The target is a bacterial Smr/MutS family protein, possibly a single domain of it: MVPEPIELEINGTLDLHMFHPKEVKSVVLEYIEAALEKDVFDLRIVHGKGVGNLRRTVHSVLKSHPAVVSFKLGGAGGGSWGATLVRISPPDSSRSD

The starting nanobody, numbered sequentially along its chain: QVQLQESGGGLVQAGGSLRLSCAVSGIDASTAHMYWYRQAPGKQRELVAIIDRDDDIDYADSAKGRFTISRDNTKNTVYLQMDNLKPEDTAVYYCNAYQKLKIYWGQGTQVTVSS

The predicted pose of the binder on its target:
């Protein structure tokens, strides 16, 4: 039996729980690139609530990324911090609003 | 298409050595994050070794000093040299890769260490 690969669809939601922590920076960068190519500009990155190590890595990448317009924790008013909501924009032209 | 084929497992006496191979086809192993995992019966699958796409290497505490991960880019193959094997190393060993939003697993190779 040949194992099938696990491939992410570019639908705006990125679930990081299936990835090794060492992959997270690569995965986030690669997902943003793919999302821009498919004109998906509103992302939801699922990192979990735990001790926050995965969340901190995600936020570090987002803070320095030139395509990221803004980001915030999902459900901040309700205390659900398992995901971060991200707005991105195309990188090679004037910003579109 | 993309395949990870493990080989080199088998039965070995405690204190012995085995070299596992993961033949990679369909992707370039040198541009992927490559891993060895293992799973003993009744236990959770655990990481053994990493060689990432930047050639940074890391090991689980249980493997340090006894196991060596390496990559031969001319053969598109990743290795796990296992020395001074112990009965506790008995497990199915899996090759695993990440590249470009895809995760790949091999089918595993059985390593059995007898006392």
């Amino acid at each position: 039996m040949v194992p099938e690969p696990i491939e992410l669809e570019i639908n705006g939601t990125l679930d990081l729980h299936m990835f090794h922590p060492k992959e997270v920076k690569s995965v986030v960068l690669e997902y943003i690139e793919a999302a821009l190519e498919k004109d998906v500009f509103d992302l939801r990155i699922v990192h979990g609530k735990g001790v926050g190590n995965l969340r901190r890595t995600v936020h570090s990448v987002l803070k320095s990324h030139p395509a990221v317009v803004s980001f915030k924790l999902g459900g901040a008013g309700g205390g659900s911090w398992g995901a971060t909501l991200v707005r991105i924009s195309p990188p090679d032209s004037s910003r579109s609003d | 298409q993309v395949q990870l084929q493990e080989s080199g497992g088998g039965l070995v006496q405690a204190g012995g050595s085995l070299r596992l191979s993961c033949a990679v086809s369909g992707i370039d192993a040198s541009t992927a994050h490559m891993y060895w995992y293992r799973q003993a019966p009744g236990k959770q699958r655990e990481l053994v070794a990493i060689i990432d796409r930047d050639d940074d290497i890391d090991y689980a505490d249980s493997a340090k000093g006894r196991f060596t991960i390496s990559r031969d880019n001319t053969k598109n193959t990743v290795y796990l040299q296992m020395d001074n094997l112990k009965p506790e190393d008995t497990a199915v060993y899996y090759c695993n890769a990440y590249q470009k939003l895809k995760i790949y697993w091999g089918q595993g190779t059985q390593v059995t260490v007898s006392s």

Every structure and outcome here reflects a prediction model's view of the interface, and none was measured at the bench.

## Trial 1: CDR1 and CDR3

Basically, the nanobody substitutions Y35->K, Y98->S and L101->H pushed predicted binding sharply downward. In the parent, Y35 hydrogen-bonded to target E23, Y98 lay across target F19, E23, V27 and E30, and L101 rested against target V27, E30 and Y31. The variant could not be placed reliably, perhaps because so much nonpolar surface went at once.

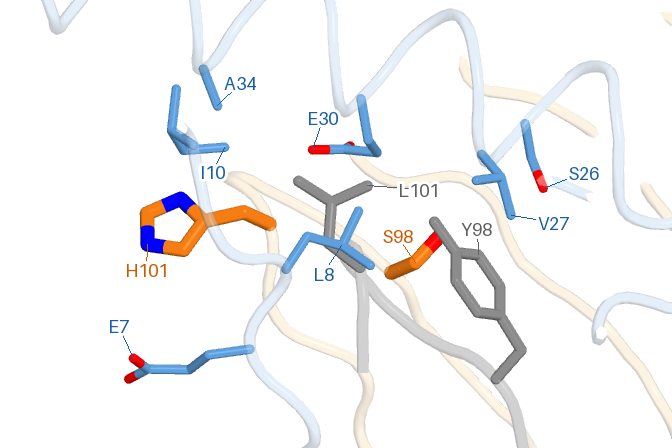
L101->H and Y98->S near target L8, V27 and E30, with old side chains gray, new ones orange and target residues blue. The close-ups each come from a single predicted structure, whose polar contacts are dashed; the text goes by what most predictions agree on, which may be fewer bonds.

## Trial 2: two CDR3 positions

For K100->H with Y104->S, the predicted call was worse. K100 had only grazed target E30, whereas Y104 leaned on target P5. Losing that ring-on-proline contact is a plausible cause, but the variant's pose was uncertain and neither substitution was isolated.

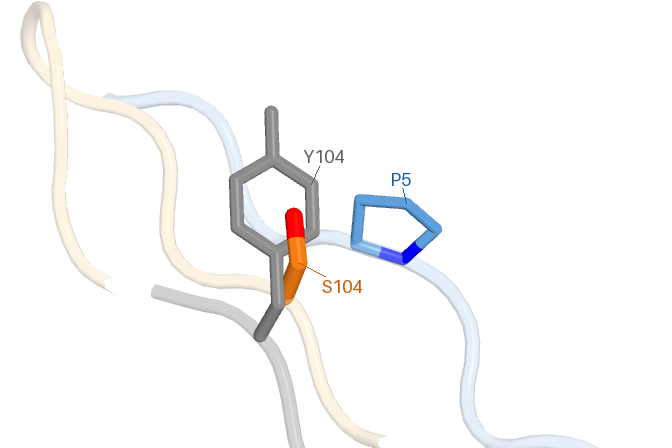
Y104->S beside target P5.

## Trial 3: positions 35, 101 and 103

With Y35->F, L101->F and I103->S in place, modelled binding was much weaker than the parent's. No dependable pose emerged. Phenylalanine lacks Y35's hydroxyl for target E23, and serine offers little to target F19, which I103 had touched. L101 and I103 had also paired their backbones with target L8 and I6, an arrangement the new side chains may have disturbed.

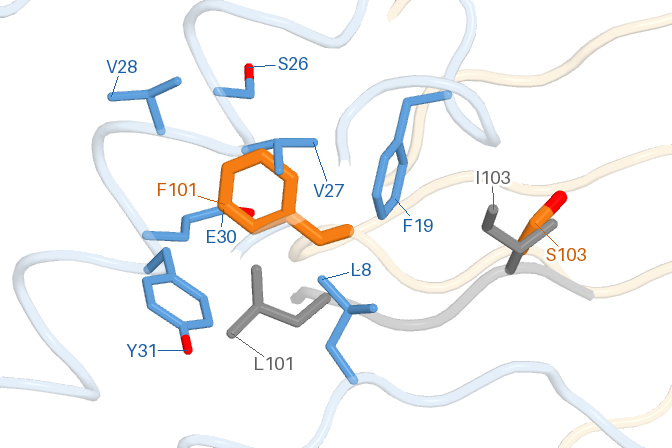
L101->F and I103->S, laid onto the parent's pose, near target L8, F19, V27 and Y31.

## Trial 4: two tyrosines

Y35->F with Y98->F seemed to hurt predicted binding badly. Both rings remained, but the hydroxyls suited to hydrogen-bonding target E23 and E30 were gone, and the model could not settle on a pose. This suggested that at least one of those glutamates needed a polar partner.

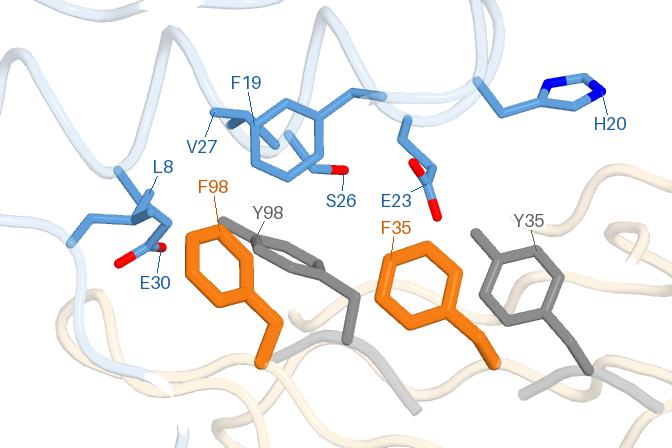
Y98->F and Y35->F near target F19, H20, E23 and E30.

## Trial 5: position 33

H33->Y, compared with the parent, was predicted to enhance affinity. This CDR1 histidine had touched target E23 and hydrogen-bonded to target S26. Tyrosine did both and also reached target K22, so the larger ring probably covered the helix better. Framework W105 picked up target P3 as well, and the variant became the parent.

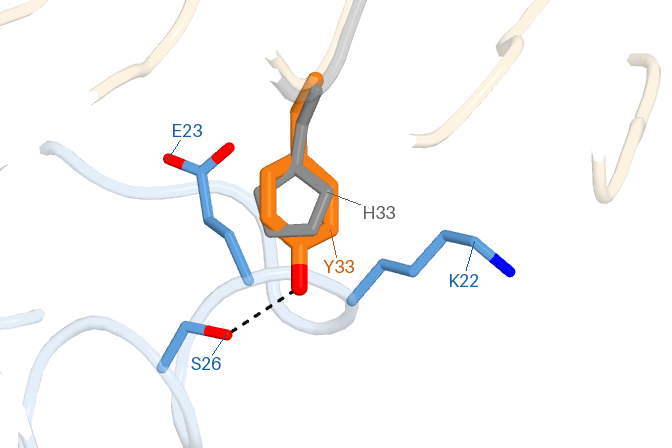
H33->Y against target K22, E23 and S26.

## Trial 6: all three loops

Basically, Y35->K, I57->P and I103->V drove predicted binding steeply upward, and all three were carried forward. K35 replaced the tyrosine's hydrogen bond to target E23 with a salt bridge. P57 in CDR2 just brushed target K22, while V103 kept the backbone bond to target I6 and the contact with F19 but let go of M18.

Nearby, D58 gained a hydrogen bond to target H20, Y33 gained one to the target's K22 backbone, and I50 reached target E23, although R53 lost its salt bridge to target E30. The new charge pair is an attractive explanation, but the substitutions came together, and K35 had not rescued trial 1.

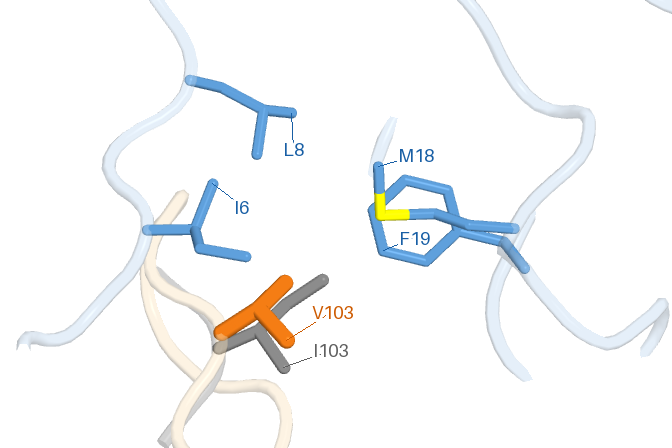
I103->V near target I6, M18 and F19.

## Trial 7: positions 58 and 98

The predicted call on D58->W with Y98->V was far worse. D58 had hydrogen-bonded to target H20 and sat against K22, while Y98 spanned target F19, V27 and E30. A bulky indole for a small acid, or a short valine for a long ring, could each explain why no convincing pose remained.

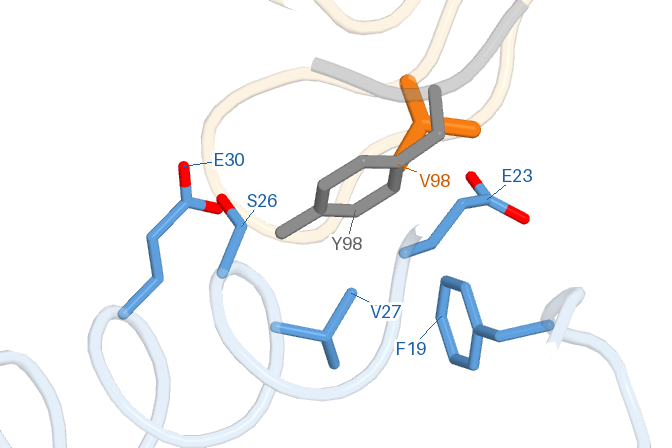
Y98->V near target F19, V27 and E30.

## Trial 8: positions 33 and 98

With Y33->I and Y98->H in place, predicted binding fell well below the parent's. I33 touched only target E23, giving up K22 and S26. H98 still met target F19 and V27 and hydrogen-bonded to both E23 and E30, but D58 lost target H20 and V103 lost target F19. New salt bridges from R53 to target E30 and D56 to target K22 apparently did not compensate.

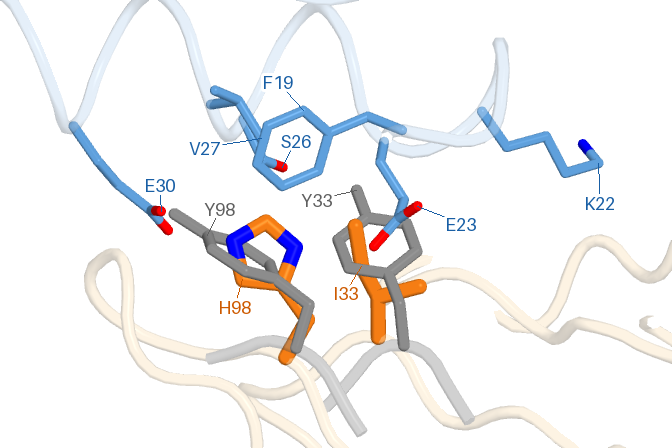
Y98->H and Y33->I near target F19, K22, E23, S26 and E30.

## Trial 9: positions 28, 35 and 103

D28->P, K35->Y and V103->I seemed to do serious harm to modelled binding. Position 28 in CDR1 had no steady contact as either residue, and I103 actually added target L8. Y35, however, reduced the salt bridge with target E23 to a hydrogen bond, and I50 slipped off that glutamate. This fitted a preference for lysine at 35, though the proline might also have distorted the loop.

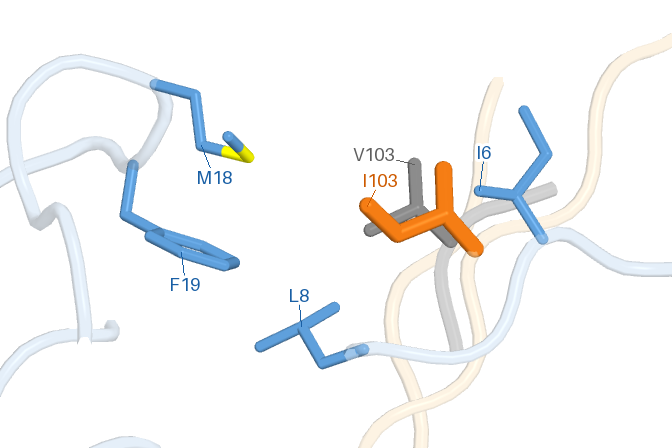
V103->I near target I6, L8 and F19.

## Trial 10: positions 35 and 98

K35->Y with Y98->G was predicted to reduce affinity greatly relative to the parent. The pair removed both the charge facing target E23 and the whole side chain covering target F19, V27 and E30. The resulting pose was too uncertain to interpret.

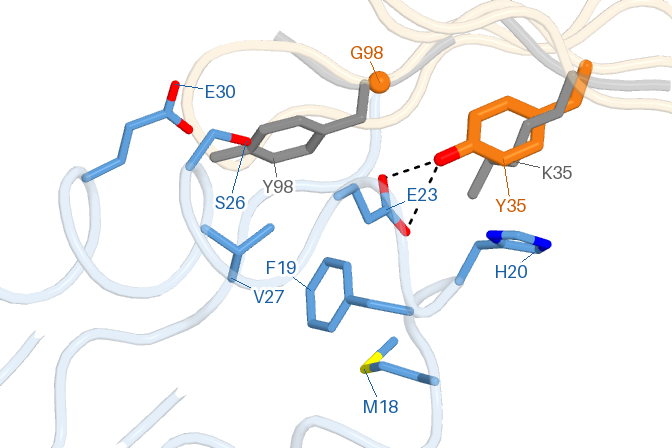
K35->Y and Y98->G near target F19, E23, V27 and E30.

## Trial 11: positions 50 and 103

Basically, I50->L and V103->W sent predicted binding a long way down. In CDR2, I50 had touched target H20, K22 and E23, but leucine kept only H20, and D52 no longer nestled against target K22. W103 retained its backbone bond and spread over target I6, L8 and F19. Either the altered branching at 50 or the bulk at 103 may have unseated the nanobody.

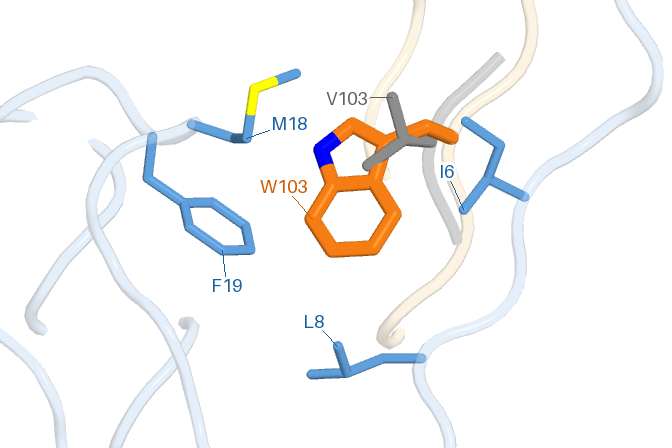
V103->W near target I6, L8 and F19.

## Trial 12: position 33

For Y33->F, the predicted call was no real difference, and the parent stayed. Phenylalanine lost the hydrogen bonds to target S26 and the K22 backbone but still covered target K22, E23 and S26. The ring, then, appeared to matter more than its hydroxyl.

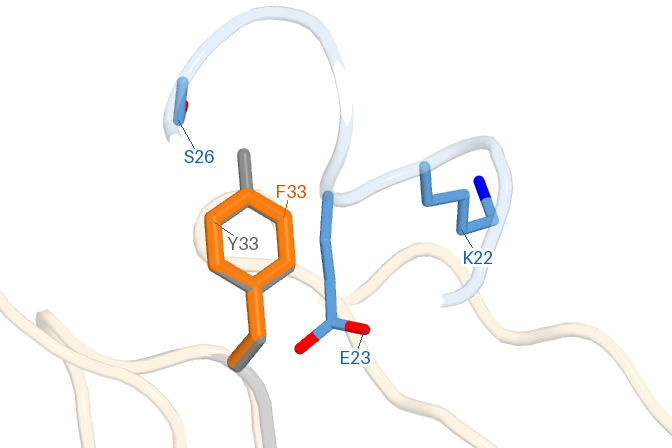
Y33->F against target K22, E23 and S26.

## Trial 13: CDR1 and CDR2

With Y33->W, R53->K and D58->F in place, computed binding was far weaker than the parent's. W33 kept most of the tyrosine's contacts, but K53 lost arginine's hydrogen bond to target S26, and F58 lost aspartate's to target H20. I50 also drew away from target K22 and E23. The damage may have lain in CDR2, although tryptophan could have crowded its neighbours.

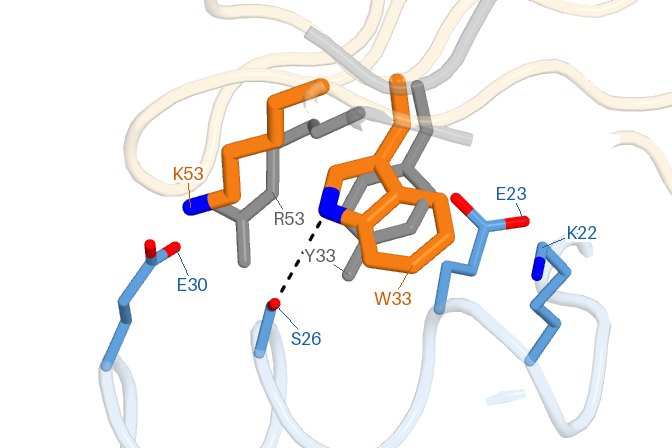
Y33->W and R53->K near target K22, E23, S26 and E30.

## Trial 14: position 100

K100->R seemed not to matter for predicted binding and was not kept. Both basic side chains only skimmed target E30, so this CDR3 position probably sat too far out to benefit from the exchange.

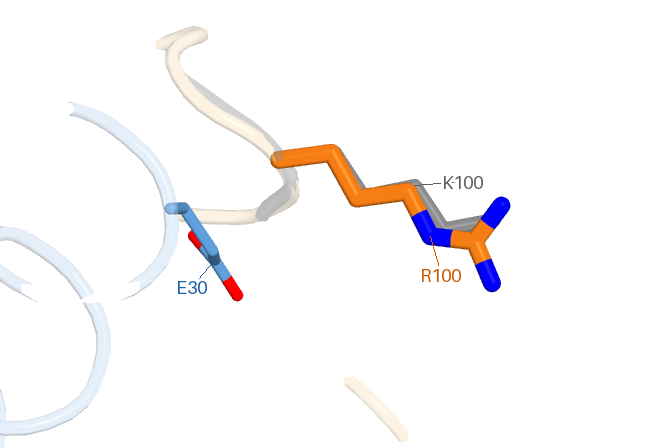
K100->R near target E30.

## Trial 15: position 33

Y33->N, compared with the parent, was predicted to reduce affinity severely. Asparagine hydrogen-bonded to target E23 but no longer covered K22 or S26, and V103 lost target F19. D56 gained bonds to target K22, evidently not enough. Set beside the tolerated phenylalanine, this argued for a broad ring at 33.

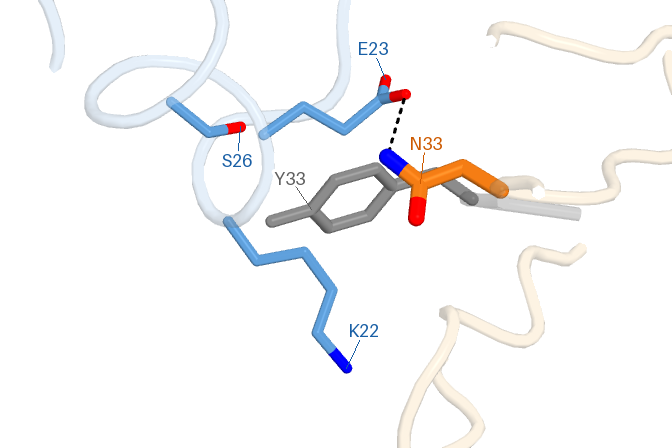
Y33->N near target K22, E23 and S26.

## Trial 16: positions 33 and 102

Basically, Y33->F with K102->V moved predicted binding upward, and the pair entered the parent. F33 again covered target K22, E23 and S26. V102 stayed against target E7 without the lysine's salt bridge. Since Y33->F alone had been neutral, valine probably supplied the gain. The contacts did not show why, but valine favors extended backbones and might have steadied the CDR3 stretch paired with target I6 and L8.

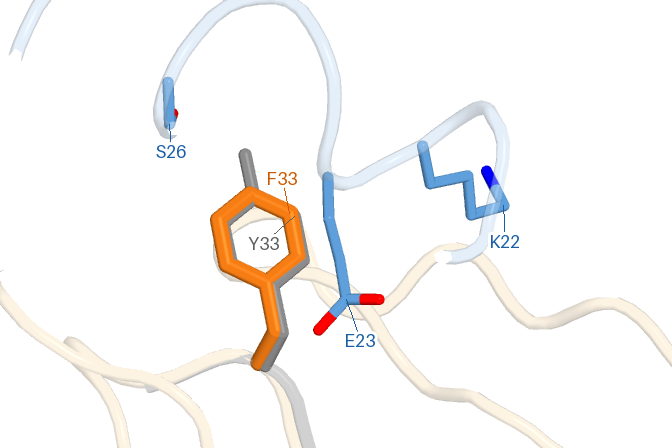
Y33->F beside target K22, E23 and S26.

## Trial 17: position 32

The predicted call on A32->Y was worse. Neither residue at this CDR1 position made steady contact with the target, and the only change was a new backbone hydrogen bond from K100 to target E30. The contacts did not explain the drop.

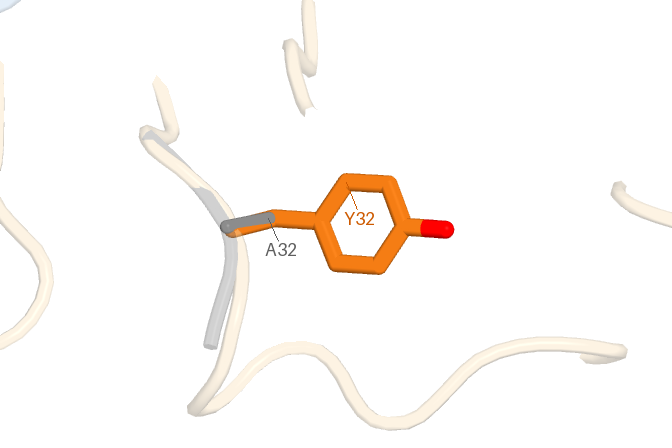
A32->Y, with no target residue close enough to be drawn.

## Trial 18: position 98

With Y98->F in place, modelled binding was weaker than the parent's. The ring still met target F19 and V27, but the hydrogen bond to E30 disappeared, and V103 lost target F19. Here, unlike at 33, the hydroxyl appeared to count.

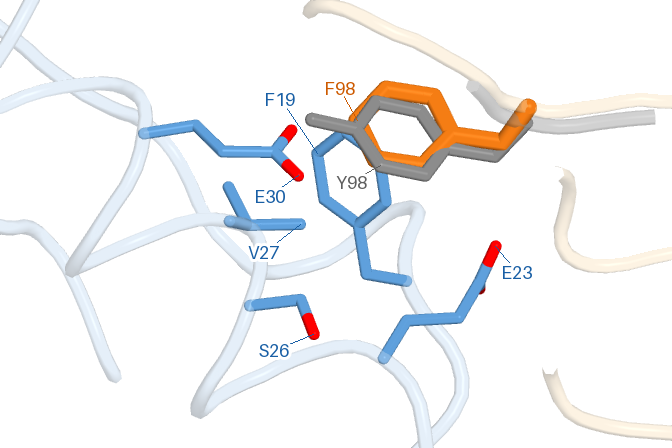
Y98->F near target F19, V27 and E30.

## Trial 19: position 100

K100->R, tried on the newer parent, seemed to leave predicted binding where it was and was not kept. As before, arginine made only the same glancing contact with target E30 as lysine.

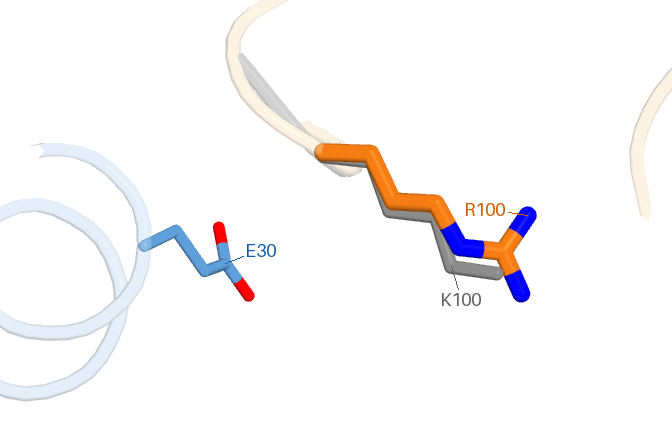
K100->R beside target E30.

## What the target wants

The best design came from trial 16 and carried H33->F, Y35->K, I57->P, K102->V and I103->V. It was predicted to bind far better than the start, with a confidently modelled interface.

Its sequence: QVQLQESGGGLVQAGGSLRLSCAVSGIDASTAFMKWYRQAPGKQRELVAIIDRDDDPDYADSAKGRFTISRDNTKNTVYLQMDNLKPEDTAVYYCNAYQKLVVYWGQGTQVTVSS

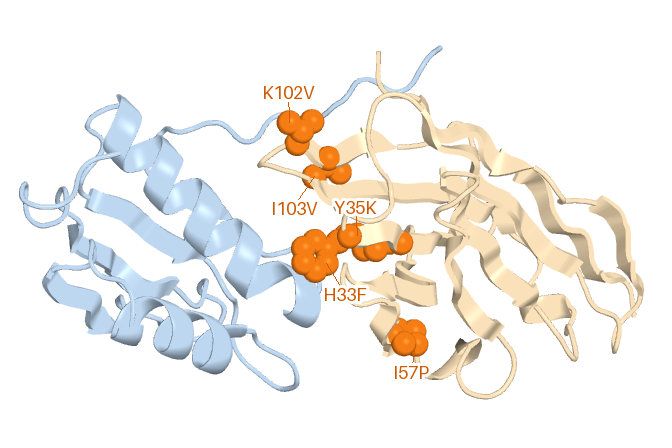
The whole final complex, with the target pale blue, the nanobody pale orange and side chains that differ from the start as orange spheres.

Along the target's helix, the predictions favor phenylalanine or tyrosine at nanobody position 33 to cover target K22, E23 and S26, and tyrosine at 98 to cover target F19 and V27 while hydrogen-bonding to E30. They also appear to favor lysine at 35 opposite target E23, though it was never tested alone. In CDR2, the best design kept I50 against target H20, K22 and E23, D52 paired with target K22, R53 bonded to target S26 and D58 bonded to target H20.

Along the target's N-terminal stretch, the predictions favor backbone pairing from L101 and V103 to target L8 and I6, with compact nonpolar side chains at 101 to 103 and Y104 against target P5. Position 100 accepted either lysine or arginine.

They disfavor asparagine at 33, phenylalanine at 98 and tyrosine at 32. Small residues at 98 and large aromatics at 58 or 103 also look risky, though these appeared only in combinations. Extra salt bridges were no guarantee: D56 paired with target K22 only in variants predicted to bind much worse.